# Side-chain swaps in a minibinder against a *Xylella fastidiosa* SSB domain

A glutamine stood out at this binding site, set in a loop beside a glycine and able to both donate and accept hydrogen bonds. The neighbouring strands presented methionine, phenylalanine and valine among charged side chains. The target was the SSB domain of the single-stranded DNA-binding protein from *Xylella fastidiosa*, and the binder was a helical design of 66 residues.

Target sequence: INKVILVGNLGNDPDIKYTQGGMTITTISLATTSVRKDKDGNTQERTEWHRVKFFGKLGEIAGEYLRKGSQCYIEGSIRYDKFTGQDGQERYVTEIVADEMQMLG

Starting binder: SEEMMARRLLRMIEELLRELKEVSPDMARRWRRALKRTDKRSAESLRSFYEDLYEVYKYYAFKANQ

This is the structural model for those sequences.
């Protein structure tokens, strides 16, 4: 089972790419913040940033409706990817391939 | 040279289209049509085409393995 569920807010407007083959690819940076108390009772906040990609019709919808600061619910799967940069260095990225998106708020 | 780079990119695109056909024949047909409209003398145009095609391929390959 590979299932990721996220609720968070966009850090930037979506990056929308209308590819030459007709598939729309929309990418967002989604922030999730968790809160817990440490042993001393102090509140600790931790924010994680997730790269979420939307393909096809879902990509069109995400690109049309989401904006910086938008809150949304995401279901998808985690994918690990690597690519070679212009300097010849390999870079590793972790991405969420979205299966569902619902706007919140 | 730009000509050598464009030839190399075109070979990579053709290989990728063959791989895409195995997981999504319909999308492979769409991308072959798009390739016919692409300036094959421009390394920049072919690189952009390849990068987008690779993202599409990865999506379908990923979905096929689930």
């Amino acid at each position: 089972i590979n299932k990721v569920i996220l609720v968070g807010n966009l850090g930037n407007d979506p990056d929308i790419k209308y590819t030459q083959g007709g598939m729309t690819i929309t990418t967002i940076s989604l922030a999730t913040t968790s809160v817990r108390k440490d042993k001393d009772g102090n509140t600790q906040e931790r924010t994680e940033w997730h790269r979420v990609k939307f393909f096809g019709k879902l990509g069109e919808i995400a690109g049309e409706y989401l904006r910086k600061g938008s809150q949304c619910y995401i279901e998808g799967s985690i994918r690990y990817d690597k690519f070679t940069g212009q300097d010849g260095q390999e870079r590793y990225v972790t991405e969420i391939v979205a299966d569902e998106m619902q706007m919140l708020g | 040279s730009e000509e050598m780079m464009a030839r190399r990119l075109l070979r990579m695109i053709e290989e990728l289209l063959r791989e895409l056909k195995e997981v999504s024949p319909d999308m492979a047909r769409r991308w072959r049509r798009a390739l016919k409209r692409t300036d094959k003398r421009s390394a920049e145009s072919l690189r952009s085409f390849y990068e987008d095609l690779y993202e599409v391929y990865k999506y379908y390959a990923f979905k096929a393995n689930q």

All structures and binding outcomes described here were predicted computationally, not measured. Each variant was built on and compared with the template, meaning the best design up to that point. Swaps always refer to binder residues.

## 1. E55F and Q66S

E55, in helix 3, formed salt bridges with target K53 and R79 while lying near the like-charged D81; terminal Q66 hydrogen-bonded to target S77. Predicted binding was far weaker, and the variant could not be placed reliably. Phenylalanine probably suited the basic neighbours poorly, although either swap could have contributed.

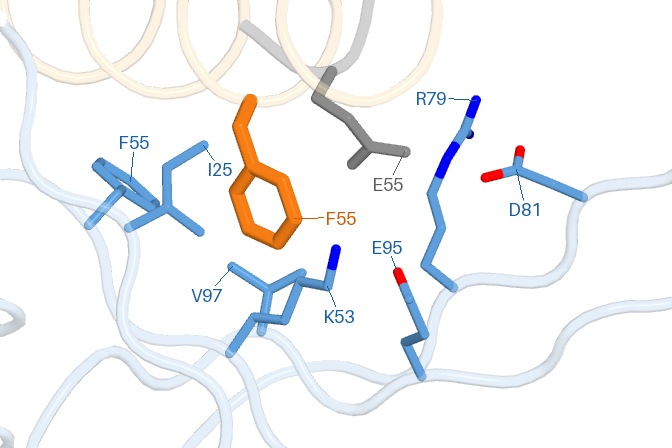
E55F is shown among target K53, R79 and D81, with the old side chain gray, the new one orange and target residues blue. Only one of the repeated predictions is pictured each time, with dashes for its possible hydrogen bonds; the description keeps to bonds found in a majority of the models.

## 2. S24D and A34G

Loop residue S24 had no lasting target contact, whereas A34 in helix 2 rested against target Q20. Predicted affinity was essentially unchanged, and the template was kept. D24 remained unengaged and G34 only grazed Q20, while binder R30 settled against target G21, perhaps offsetting the lost methyl group.

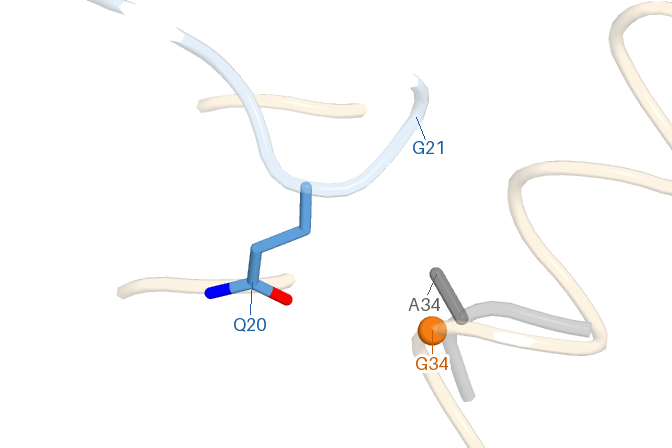
A34G is shown beside target Q20 and G21.

## 3. F49L

F49, in helix 3, made only glancing contact with target Q20. With leucine there, the modelled interaction got stronger, and this variant became the template. L49 packed against Q20, and binder R37 gained a hydrogen bond to that glutamine's backbone. The smaller side chain may have fitted the target loop better than a rigid ring.

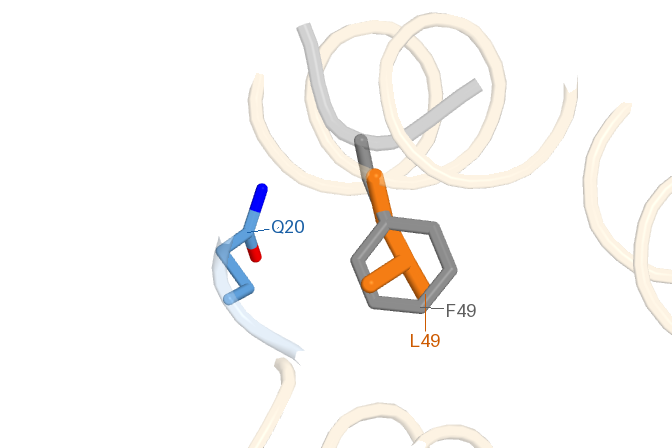
F49L is shown beside target Q20.

## 4. L49M and Y59M

L49 lay against target Q20, and Y59, farther along helix 3, covered target M23, F55 and V97. The variant underperformed heavily in silico. M49 retained Q20 and binder D52 added packing with target K17, but M59 reached only M23 and F55. Incomplete coverage of this hydrophobic patch was a plausible cause, though the swaps were not separated.

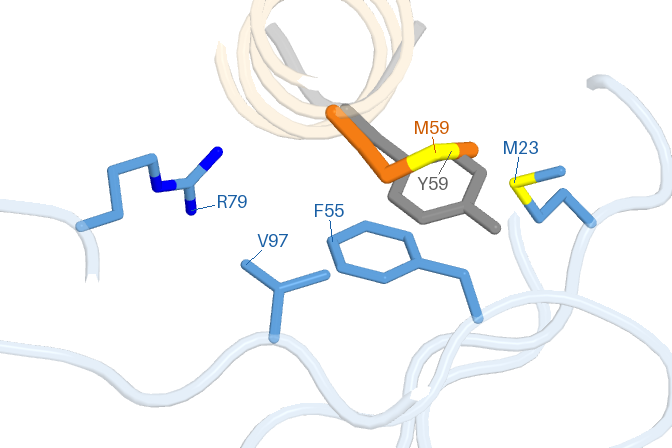
Y59M is shown with target M23, F55, R79 and V97.

## 5. Y59M, K63N and Q66N

Y59 occupied the hydrophobic patch, K63 in helix 3 paired with target D99, and Q66 bonded to target S77. Predicted affinity was much lower. No dependable binding arrangement emerged, possibly because the aromatic ring and a complementary charge were removed together.

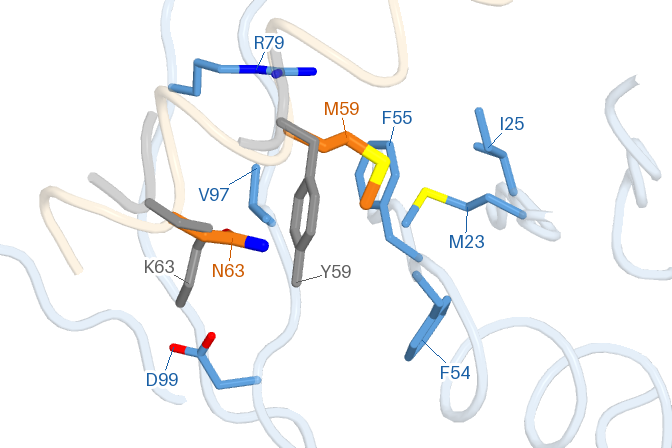
Y59M and K63N are overlaid on the template's pose, near target M23, F55, V97 and D99.

## 6. D52E and Y60I

In helix 3, D52 formed a salt bridge with target K17 and touched T19, while Y60 leaned on target M23. Predicted binding was stronger, and both swaps were carried forward. E52 packed against target K17, T19 and Q20, hydrogen-bonding to the side chain and backbone of Q20. I60 scarcely met M23, and binder E55 gained contact with target I25. Glutamate's extra methylene plausibly brought Q20 within reach, although this comparison could not apportion the credit.

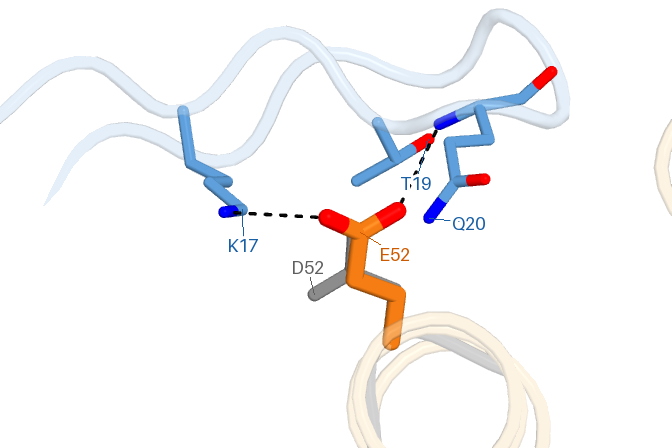
D52E is shown with target K17, T19 and Q20.

## 7. S48Q and Y59G

In the new template, S48 of helix 3 hydrogen-bonded to target Q20, and Y59 still covered target M23, F55 and V97. The modelled interaction got far weaker, leaving the binder's position uncertain. Glycine offers no side chain for packing and tends to destabilize helices, a likely cost, and glutamine may also have crowded the target loop.

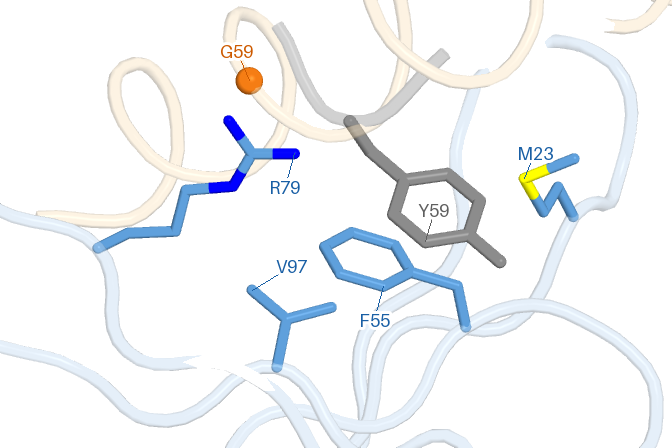
Y59G is shown with target M23, F55, R79 and V97.

## 8. L16V, E52D and I60Y

L16 in helix 1 made no persistent target contact, E52 engaged target K17, T19 and Q20, and I60 brushed target M23. This combination underperformed the template in silico. Y60 regained M23 packing, binder F62 met target I78, and D52 formed a salt bridge with K17. However, both D52 and binder S48 lacked bonds to Q20, a loss that may have outweighed those gains.

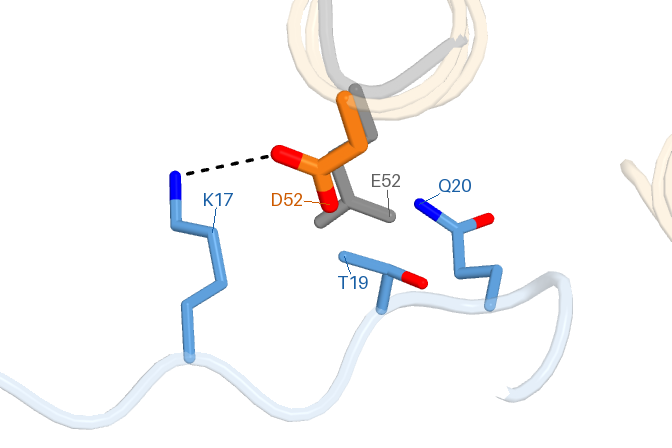
E52D is shown with target K17, T19 and Q20.

## 9. E52D

This swap alone shortened E52, which had hydrogen-bonded to the side chain and backbone of target Q20. Predicted affinity was lower. D52 paired with target K17 and touched T19 but missed Q20, and binder S48 also lost its Q20 bond. Binder E55 lay near the like-charged target D81. In this template, the longer acid apparently helped to hold the loop.

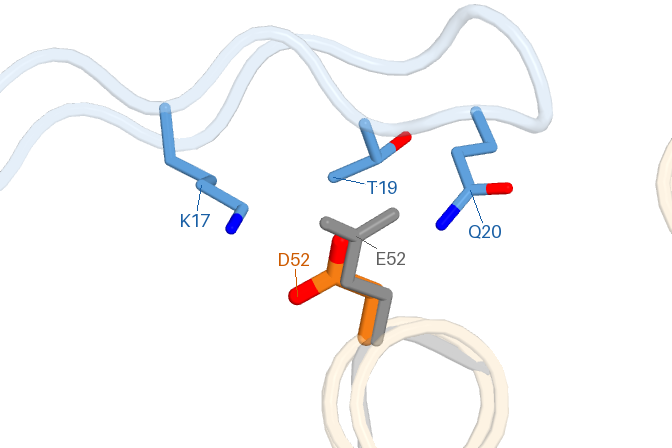
The lone E52D swap is shown beside target K17, T19 and Q20.

## 10. A34S, E52R and Q66S

A34 and E52 both contacted target Q20, with E52 also against target K17, and Q66 bonded to target S77. Binding was predicted to be much weaker, and no trustworthy complex was obtained. Repulsion between arginine and K17 was a reasonable explanation, but the serines may have added to the loss.

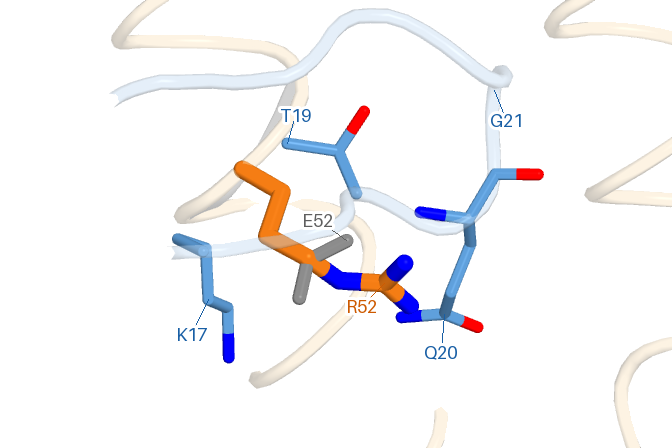
E52R is superimposed on the template's pose, beside target K17, T19, Q20 and G21.

## 11. R41D, E52D and K58R

Loop residue R41 had no regular target partner, E52 held target Q20, and K58 in helix 3 paired with target D81. The modelled interaction got weaker. D41 stayed unengaged, while R58 bridged to target D81 and E95 but approached the positive R79. Binder E55 gained packing with target F55. D52 contacted target K17 and T19 yet again missed Q20, which by itself could have explained the decline.

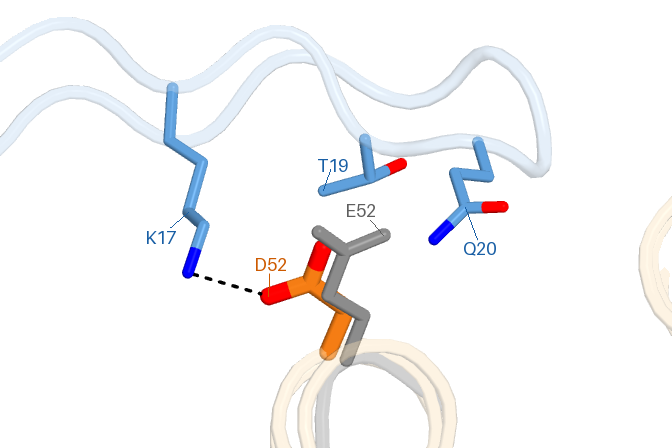
Target K17, T19 and Q20 are drawn around the E52D swap.

## 12. R30S, A34S and L49H

R30 in helix 2 skimmed target G21, while A34 and L49 packed against target Q20. The variant underperformed by a wide margin in silico. Its placement was too uncertain for contacts to explain the result, though the more polar side chains may have disrupted packing around Q20.

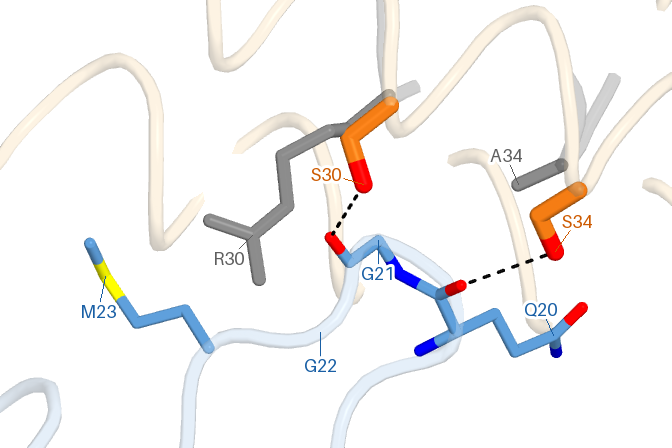
A34S and R30S are shown near target Q20, G21, G22 and M23.

## 13. W31F and S45A

W31 in helix 2 spanned target T19, Q20 and G21; S45 in helix 3 had no stable target contact. Predicted binding stayed about level, so the template was retained. A45 remained unengaged and F31 kept only G21. Binder S48 lost its bond to Q20, and E52 its packing there. Binder M27 and R30 gained contacts with target M23 and G21, respectively, which perhaps compensated.

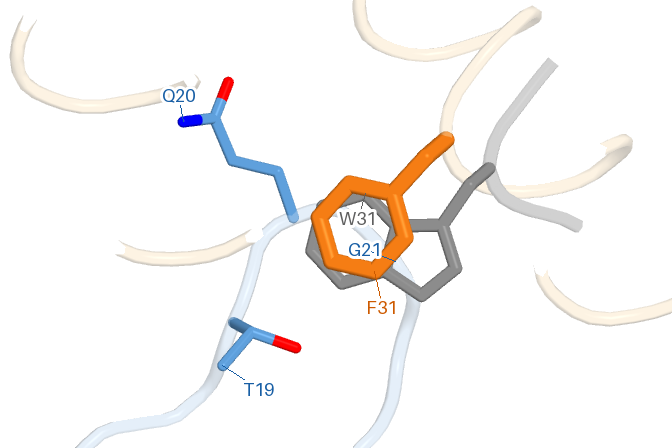
W31F is shown with target T19, Q20 and G21.

## 14. L16V, W31F and E52D

L16 lacked a consistent target contact, W31 lay across target T19, Q20 and G21, and E52 engaged target K17, T19 and Q20. The variant outperformed the template in silico and replaced it, carrying all three swaps forward.

V16 stayed out of contact and F31 touched G21. D52 now combined the K17 salt bridge and T19 packing with hydrogen bonds to the side chain and backbone of Q20. Binder M27, R30 and V56 gained packing with target M23, G21 and T19, respectively. The smaller ring at position 31 may have let the loop approach the shorter acid, which had missed Q20 in designs bearing W31. No single swap could be credited, however.

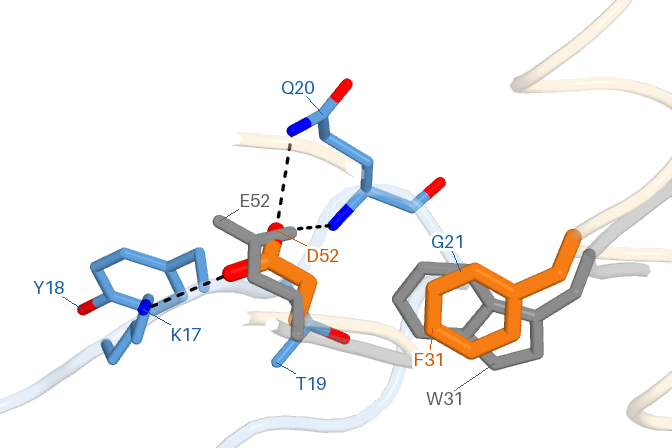
E52D and W31F are shown with target K17, Y18, T19, Q20 and G21.

## 15. R30L and Y59N

R30 now rested on target G21, and Y59 on target M23, F55 and V97. Predicted affinity was far lower, with no well-defined binding mode. Small, polar asparagine was probably a poor match for the hydrophobic patch. Every replacement of Y59 had accompanied a large predicted loss, although always alongside other swaps.

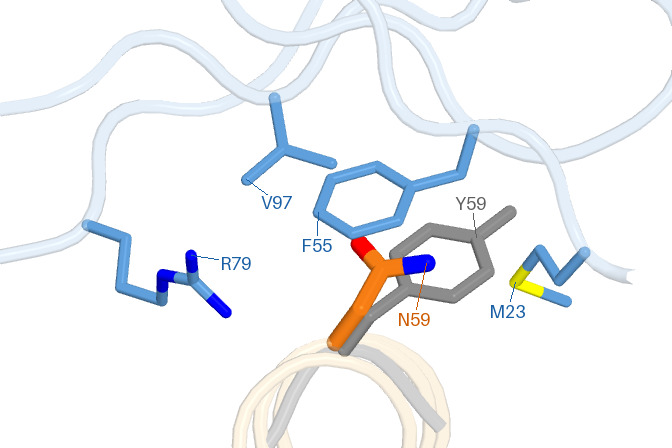
Y59N is laid over the template's pose, with target M23, F55, R79 and V97.

## 16. K63H

K63, near the end of helix 3, formed a salt bridge with target D99. This single swap made predicted binding much weaker. H63 offered D99 only a hydrogen bond. Binder R37 lost its bond to the target Q20 backbone and binder F62 left target V97, although binder E55 gained packing with target F55. Shorter and mostly neutral, histidine probably could not anchor the helix as lysine had.

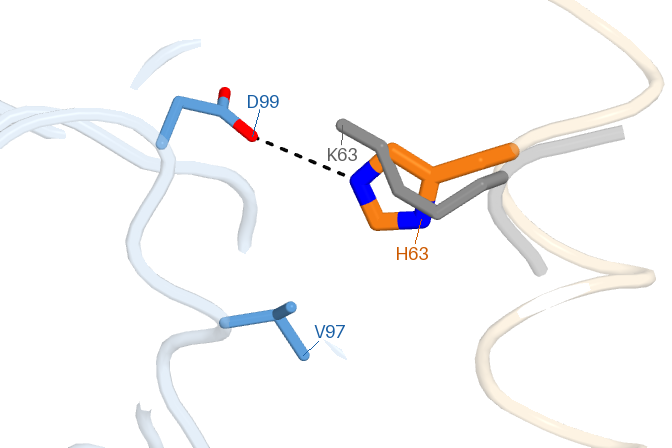
K63H is shown beside target V97 and D99.

## What the predictions favored

Variant 14 was the best design overall. It carried L16V, W31F, F49L and Y60I, with position 52 returned to aspartate, and its predicted binding was far stronger than that of the starting binder.

Final binder: SEEMMARRLLRMIEEVLRELKEVSPDMARRFRRALKRTDKRSAESLRSLYEDLYEVYKYIAFKANQ

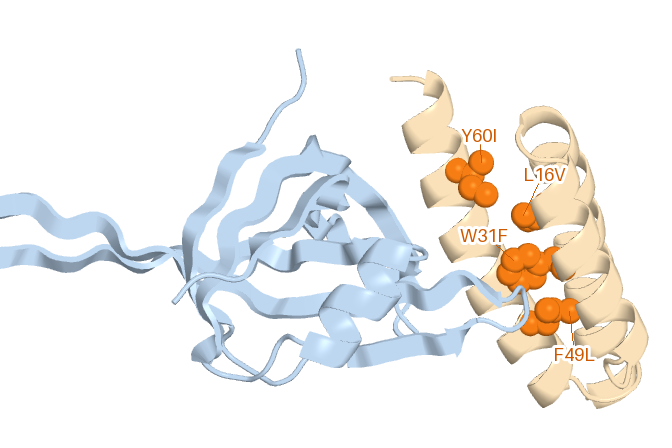
The whole final complex is shown with the target pale blue, the binder pale orange and side chains that differ from the start as orange spheres.

At the target loop, the predictions favored surrounding Q20 with compact packing and hydrogen bonds. Binder L49, preferred to phenylalanine, packed there with A34, while R37, S48 and an acid at position 52 supplied the bonds. The preferred length of that acid depended on context: glutamate served with W31, and aspartate with F31 and V16, in each case reaching Q20.

Along the target strands, the favored designs kept the aromatic Y59 over target M23, F55 and V97, with binder F62 alongside. Lysine at position 63, opposite target D99, had the most direct support. Binder E55, K58 and Q66 completed the polar pairings with target K53, D81 and S77, though their separate contributions were untested.

The predictions disfavored histidine at position 63 and an acid at 52 that fell short of target Q20. Less conclusively, because the swaps came in groups, they also argued against removing the ring at 59, reversing the charge at 52, making 55 hydrophobic, or placing polar side chains at 34 and 49.